Client: My site offers a binder an awkward mix of chemistry: aromatic and aliphatic side chains on a helix, positive charges nearby, and a strand with backbone groups available for hydrogen bonding. It belongs to a putative thymidylate synthase from Synechococcales, possibly just one domain, and my binder is a nanobody.

The target sequence is: MNQRLQAESLLRVFVRGQLASFYWGQFASSLIDLGLSSDESVDVRVETNASSTRLWLTPKRGSERYVAIVHFNGSKLVCVQ

The starting nanobody is: QVQLQESGGGLVQAGGSLRLSCAASGSFFEIHAMGWYRQAPGKQRELVAHSIDDLPTKYADSVKGRFTISRDNAKNTVYLQMNSLKPEDTAVYYCNALIEVEPNEFTFYWGQGTQVTVSS

Predicted complex (target, then binder):
Amino acid sequence: MNQRLQAESLLRVFVRGQLASFYWGQFASSLIDLGLSSDESVDVRVETNASSTRLWLTPKRGSERYVAIVHFNGSKLVCVQ
Amino acid sequence: QVQLQESGGGLVQAGGSLRLSCAASGSFFEIHAMGWYRQAPGKQRELVAHSIDDLPTKYADSVKGRFTISRDNAKNTVYLQMNSLKPEDTAVYYCNALIEVEPNEFTFYWGQGTQVTVSS
């Protein structure tokens, strides 16, 4: 399975999960809180505060890093992937 | 540019049923979430039911087993089937949606509300 495709799929599900979580009140602080998991081939970091949440996926092999961000600017949720 | 319009409210006797509808209109890419909140006089607005993408639906404990939310994505419409209505279900019911109007930008929209009154 393509490493990029797997990472991009997890990023999309993370973004959708965080949109739902924010809709219900606030961003989730972890993949587990969103009901998500990753395999051991990727290091995962989630940073969350009241106005934004970020997911970094760093594969243990290679130099690529994948990032998704959901940010609330006071009126809109803006997503970067 | 986007509007939510509720319909289906009214007066009904306890034990009766109503079906609420909420249609989204306007220019947008995708509706990610639609749901229903209600607000009784003098109380805070509370969640009734949500339908979010492929996630399991969520219901307030007070309506579980009596209310059913459903969506028709082709019509950009969410429904709330309300059965076994009780006087304490009396409230203004609001449709709510999280909608992608511009690419990767999501905005909350609220309808103007529809009154549901359940008499004993």

Consultant: All structures and outcomes here are computed rather than measured, with each substitution's effect inferred from a prediction of the interface. Numbering runs sequentially along each chain, without an antibody scheme.

The target's helical face presents Arg16, Leu19, Ala20, Phe22, Tyr23 and Trp24, while its strand runs from Lys76 to Cys79. The nanobody's CDR1 and CDR2 meet the helix, and CDR3 covers part of it while pairing with the strand. Each candidate is compared with the reference, meaning the best design so far.

Client: Is A97F harmful or helpful?

Consultant: Harmful, the prediction suggests, so the starting design remains the reference. Ala97 in CDR3 only grazes the target's Tyr23, and phenylalanine gets no better purchase. The added bulk may be hard to accommodate within the nanobody, but the contacts don't explain the decline.

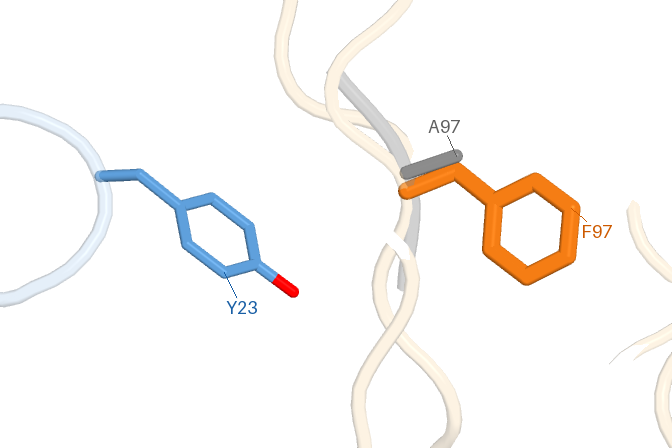
A97F beside target Tyr23, with the old side chain gray, the new one orange and target residues blue, as in all the close-ups. The close-ups each come from a single predicted structure, whose polar contacts are dashed; the text follows the consensus of the predictions, so the two can differ.

Client: If I dropped H50T from the panel, would I miss a better binder?

Consultant: Yes, keep it: predicted binding is far better, and it becomes the reference. His50 in CDR2 lies against the target's Tyr23 and Trp24, whereas threonine rests against Tyr23 alone. A smaller side chain plausibly lets those large rings settle more comfortably against the nanobody. In later models, Thr50 also hydrogen-bonds to Trp24.

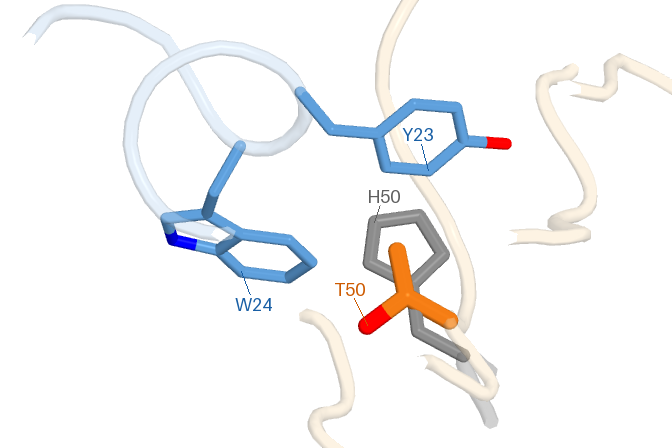
H50T with target Tyr23 and Trp24.

Client: Is the F106Y variant predicted to be the better binder here?

Consultant: Yes, predicted better, and it joins H50T in the reference. Both rings at this CDR3 position sit against the target's Leu19 and Cys79, and the backbone hydrogen bond with Leu77 persists. Tyrosine adds a hydroxyl that might suit a partly exposed edge, though no new contact accounts for the gain.

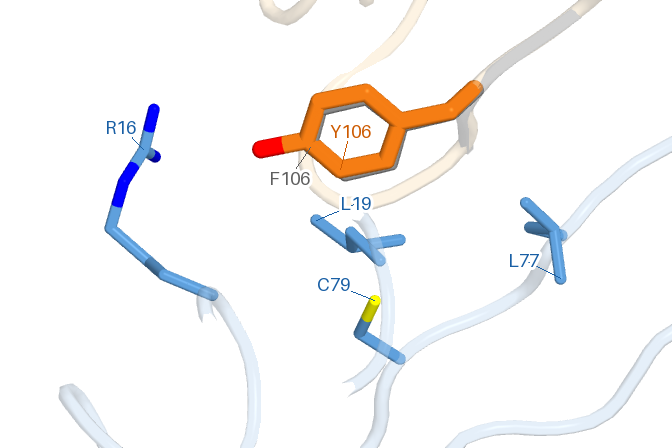
F106Y with target Arg16, Leu19, Leu77 and Cys79.

Client: Would T107S tighten or loosen the grip on the target?

Consultant: Neither, the model suggests, so Thr107 stays. This CDR3 residue only brushes the target's Ser75 and Lys76, as does serine. The methyl group that distinguishes them seems to do little at the interface.

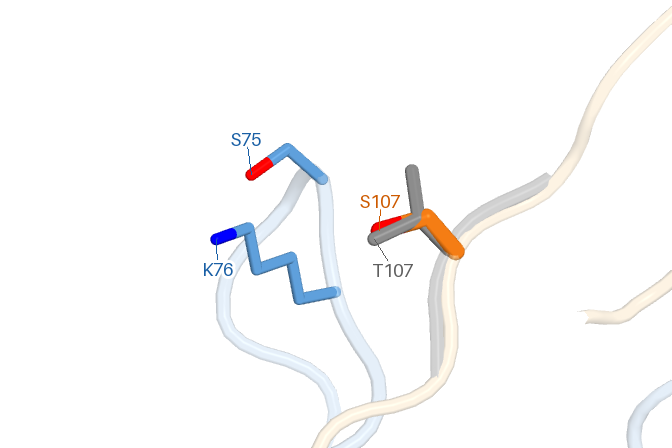
T107S with target Ser75 and Lys76.

Client: How would you classify the effect of K58R on binding: increased, decreased or unchanged?

Consultant: Unchanged, as predicted, and the reference keeps Lys58. Either side chain reaches from CDR2 to lie against the target's Trp24. Both offer a long hydrocarbon stem and a positive tip, which probably makes them interchangeable beside that ring.

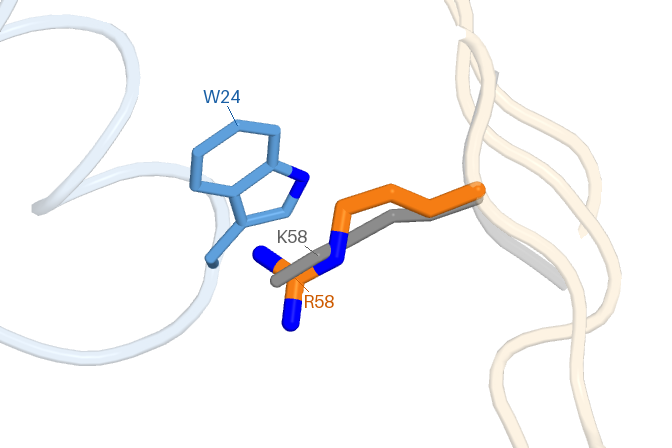
K58R with target Trp24.

Client: Is H32F expected to be affinity-enhancing or affinity-reducing?

Consultant: Expected to be enhancing, so the reference now carries H32F/H50T/F106Y. His32 in CDR1 touches the target's Arg16 and Leu19, and hydrogen-bonds to Arg16 and the Ala20 backbone. Phenylalanine gives up those bonds and nestles against all of these residues. I infer that covering Leu19, Ala20 and the arginine's stem with a nonpolar ring is worth more than histidine's polar interactions.

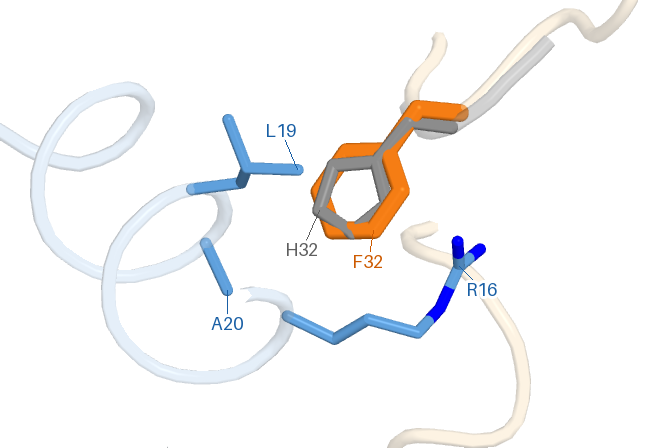
H32F with target Arg16, Leu19 and Ala20.

Client: Does G35S help or harm?

Consultant: Neither, going by the prediction, and Gly35 stays. This CDR1 glycine hydrogen-bonds through its backbone to the target's Tyr23. Serine also bonds to Tyr23 and presses against it, but the neighbours rearrange. The nanobody's Thr50 loses its Tyr23 contact and its hydrogen bond to Trp24. Thr50 and Leu47 now lean on Trp24, while Leu55 leaves it. The gains and losses seem to cancel.

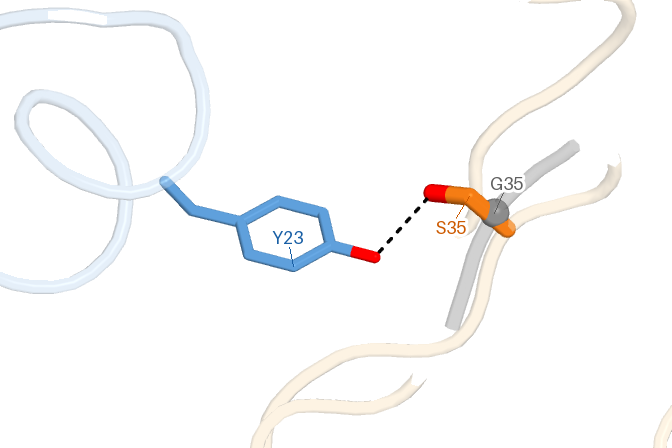
G35S with target Tyr23.

Client: Would leaving E30S off the panel mean missing a better binder?

Consultant: No, it is predicted to bind about the same, so Glu30 remains. Its salt bridge from CDR1 to the target's Arg16 disappears, and serine finds no lasting partner. The nanobody's Asp53 also loses its bridge to Arg16, and Glu105 loses its packing against the target's Lys76 and Val78. Perhaps these interactions are exposed enough that water replaces them cheaply.

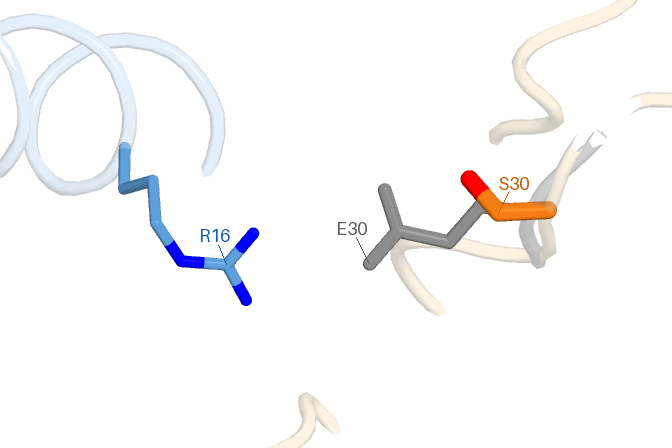
E30S with target Arg16.

Client: Is Y106I predicted to bind better than the reference?

Consultant: No, predicted far worse, and Tyr106 stays. Isoleucine keeps the backbone bond to the target's Leu77 and touches Leu77 and Cys79, but gives up Leu19. Elsewhere, the nanobody's Phe32 leaves Ala20, Ala33 leaves Tyr23, and Thr50 loses its bond to Trp24, although Tyr37 and Leu47 pick up contacts with Tyr23 and Trp24, respectively. A short, branched side chain seems unable to span strand and helix as the ring does.

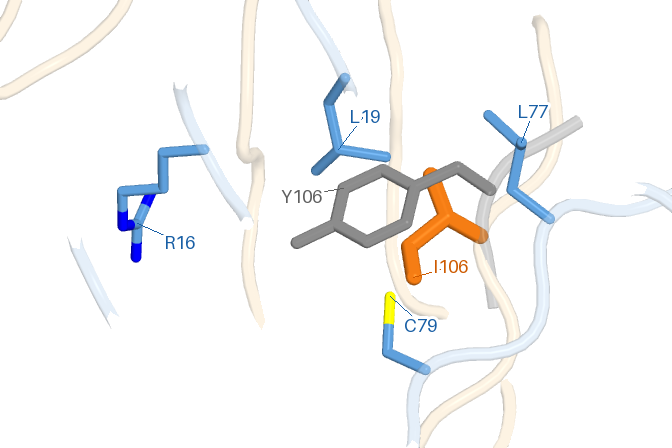
Y106I with target Arg16, Leu19, Leu77 and Cys79.

Client: And would Y106M tighten or loosen the grip?

Consultant: Loosen it, by the prediction, so the reference holds. Methionine reaches the target's Leu19 and keeps the Leu77 backbone bond, but loses Cys79. The nanobody's Glu105 stops packing against Lys76 and Val78, while Thr50 gains packing with Trp24. Of the residues tried at 106, only the aromatics cover both Leu19 and Cys79, which suggests that shape matters beyond hydrophobicity.

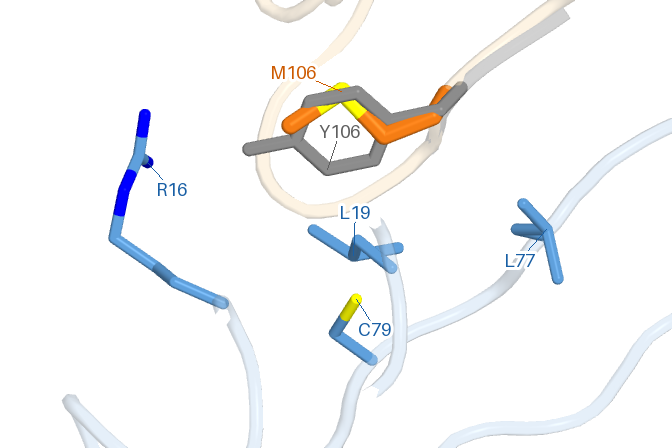
Y106M with target Arg16, Leu19, Leu77 and Cys79.

Client: Is binding increased, decreased or unchanged with L98V?

Consultant: Decreased in the model, so Leu98 stays. From CDR3, leucine touches both Tyr23 on the target's helix and Leu77 on its strand. Valine, a carbon shorter, reaches only Tyr23 and probably leaves a gap in that hydrophobic junction.

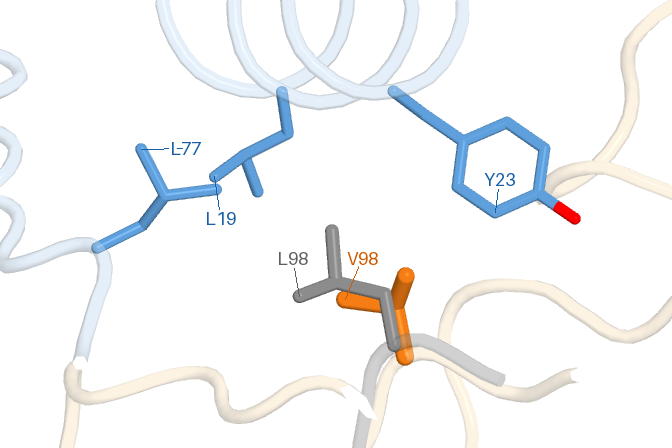
L98V with target Leu19, Tyr23 and Leu77.

Client: Should I expect I52F to enhance or reduce affinity?

Consultant: It is expected to do neither, and Ile52 is retained. This CDR2 residue covers the target's Ala20, Tyr23 and Trp24, while phenylalanine covers only Ala20 and Tyr23. Around Trp24, the nanobody gains packing from Leu47 and Thr50 but loses Leu55 and the Thr50 hydrogen bond. Gly35 loses its bond to Tyr23, and Asp54 gains a salt bridge to Arg16. The ring seems to be accommodated by an even exchange.

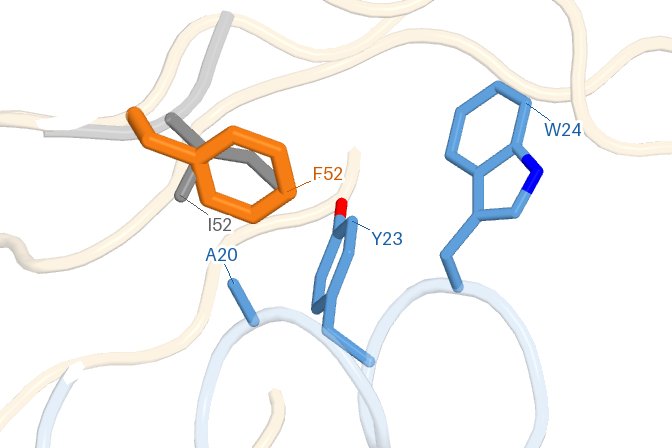
I52F with target Ala20, Tyr23 and Trp24.

Client: Is D53V helpful or harmful?

Consultant: Apparently neither, in the prediction, so Asp53 stays. It forms a salt bridge from CDR2 to the target's Arg16, which valine merely skims. As with E30S, removing an acidic partner of that arginine has no evident cost, though neither candidate removes both acids.

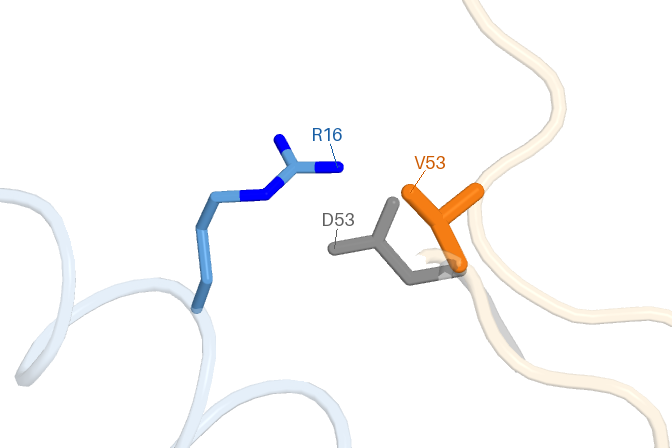
D53V with target Arg16.

Client: Suppose I drop N104L from the panel. Do I miss a better binder?

Consultant: No, predicted binding is about the same, and Asn104 remains. Both residues touch the target's Cys79 and pair with its backbone, a CDR3 hydrogen bond that needs no particular side chain. The nanobody loses the Asp53 bridge to Arg16 and the packing of Glu105 against Lys76, with no apparent net penalty.

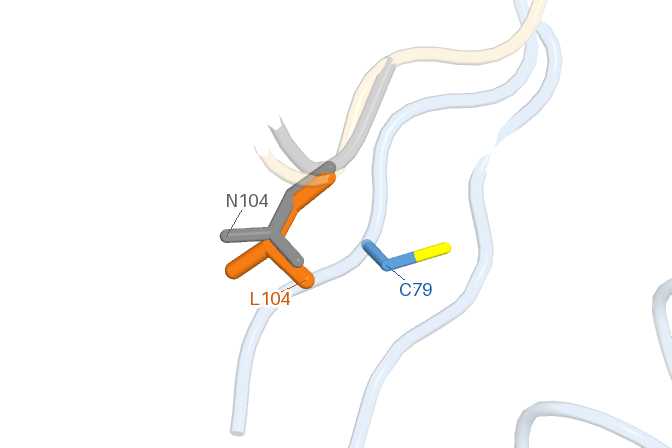
N104L with target Cys79.

Client: Is the F108V variant predicted to be the better binder?

Consultant: No, predicted comparable, so Phe108 stays. Its ring in CDR3 meets the target's Phe22, Tyr23 and Leu77, whereas valine makes no persistent contact. The nanobody's Asp53 also loses Arg16 and Glu105 loses Val78, while Thr50 gains packing with Trp24. The contacts don't explain why so much hydrophobic surface can be spared.

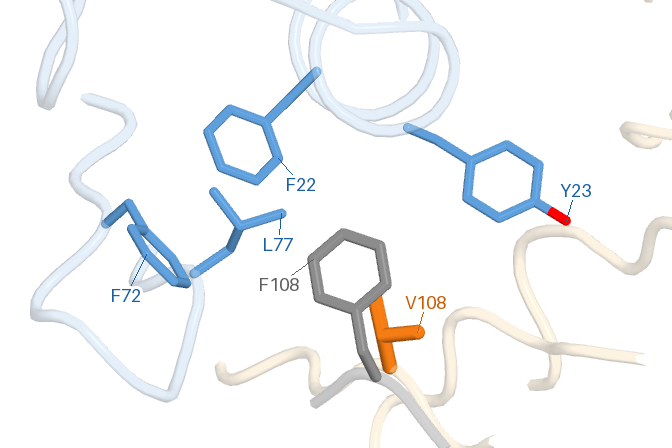
F108V with target Phe22, Tyr23, Phe72 and Leu77.

Client: Does G35A tighten the grip or loosen it?

Consultant: Likely neither, according to the model, and the reference keeps glycine. Alanine preserves the backbone bond to the target's Tyr23 and sets a methyl against it. As with serine, though, the nanobody's Thr50 loses its Tyr23 contact and its bond to Trp24. Positions 35 and 50 may compete for the same space.

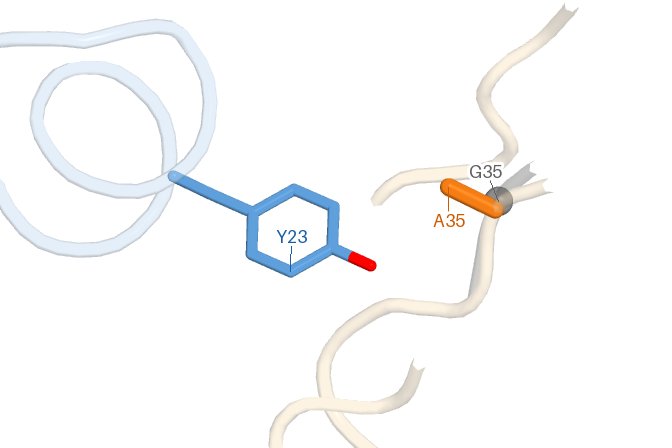
G35A with target Tyr23.

Client: Would you classify binding with T50E as increased, decreased or unchanged?

Consultant: Predicted to be decreased, so Thr50 stays. Threonine touches the target's Tyr23 and hydrogen-bonds to Trp24. Glutamate lies against both rings, as histidine did, and lacks that bond. Partly burying its charge is probably costly too. Taken together, these variants point to a small, neutral residue here.

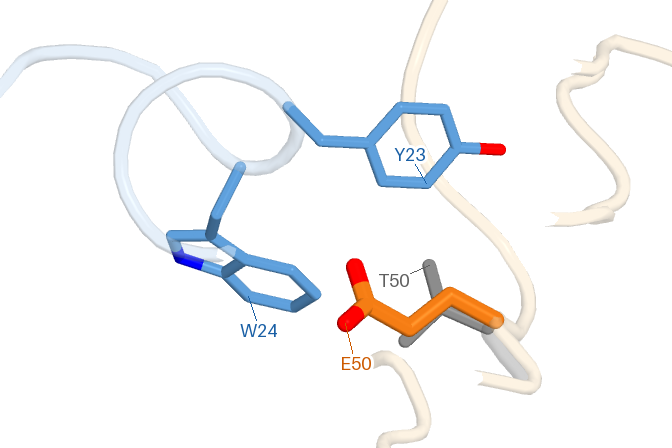
T50E with target Tyr23 and Trp24.

Client: What is expected of L98G, enhanced or reduced affinity?

Consultant: It is expected to be greatly reduced, and Leu98 is kept. Glycine loses the target's Leu77 and scarcely reaches Tyr23. The nanobody's Phe32 also comes away from Arg16 and Ala20, and a new hydrogen bond from Tyr106 to Arg16 doesn't compensate. The trend from leucine through valine to glycine suggests that this space needs filling, although glycine's flexibility may contribute.

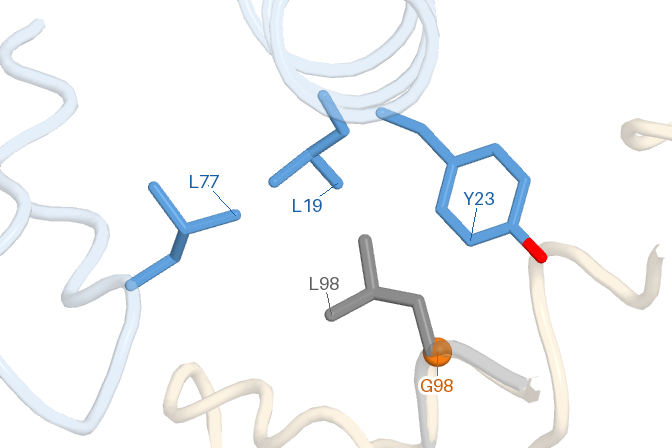
L98G with target Leu19, Tyr23 and Leu77.

Client: Is F32E harmful or helpful?

Consultant: Very harmful, the prediction indicates, so Phe32 stays. Of the ring's target partners, Arg16, Leu19 and Ala20, glutamate keeps only Leu19, and it forms no salt bridge with the arginine. The nanobody's Ile52 loses Tyr23 and Trp24, and Asp53 loses Arg16. New contacts from Leu47 and Thr50 to Trp24, and from Leu98 to Leu19, don't make up for it. As the histidine comparison suggested, this patch seems to prefer a nonpolar ring, despite the nearby positive charge.

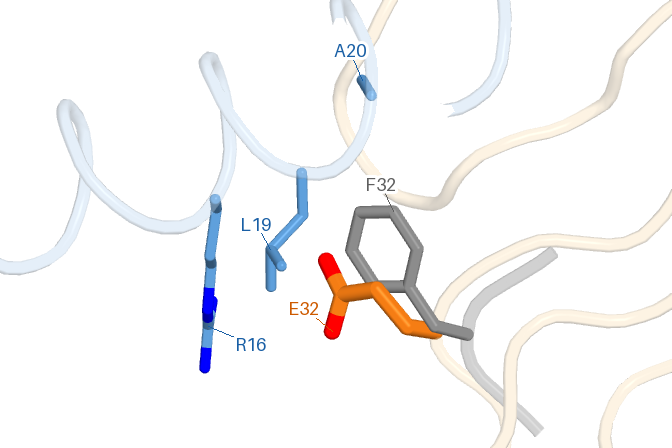
F32E with target Arg16, Leu19 and Ala20.

Client: Which design comes out best overall?

Consultant: The one carrying H32F/H50T/F106Y. It is predicted to bind far better than the starting nanobody, and its interface is modelled with confidence.

Its sequence is: QVQLQESGGGLVQAGGSLRLSCAASGSFFEIFAMGWYRQAPGKQRELVATSIDDLPTKYADSVKGRFTISRDNAKNTVYLQMNSLKPEDTAVYYCNALIEVEPNEYTFYWGQGTQVTVSS

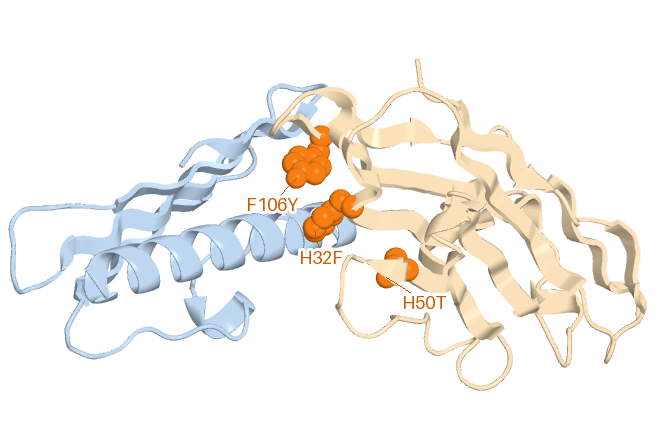
The whole final complex, with the target pale blue, the nanobody pale orange and the side chains changed by H32F/H50T/F106Y as orange spheres.

Client: So what does this target want from a binder?

Consultant: The predictions favor well-fitted, uncharged side chains at nanobody positions 32, 50, 98 and 106. Position 32 does best with phenylalanine over the target's Arg16, Leu19 and Ala20. Position 50 suits a small, neutral threonine beside Tyr23 and Trp24. Position 98 needs leucine's reach to connect Tyr23 with Leu77. Position 106 calls for an aromatic ring, preferably tyrosine, across Leu19 and Cys79, with the CDR3 backbone paired to the target's strand.

The predictions are tolerant of the individual substitutions tried at 30, 35, 52, 53, 58, 104, 107 and 108, so even a salt bridge or a well-placed ring can be dispensable. They argue against glutamate at 32 or 50, histidine at either, a shorter side chain at 98, isoleucine or methionine at 106, and phenylalanine at 97.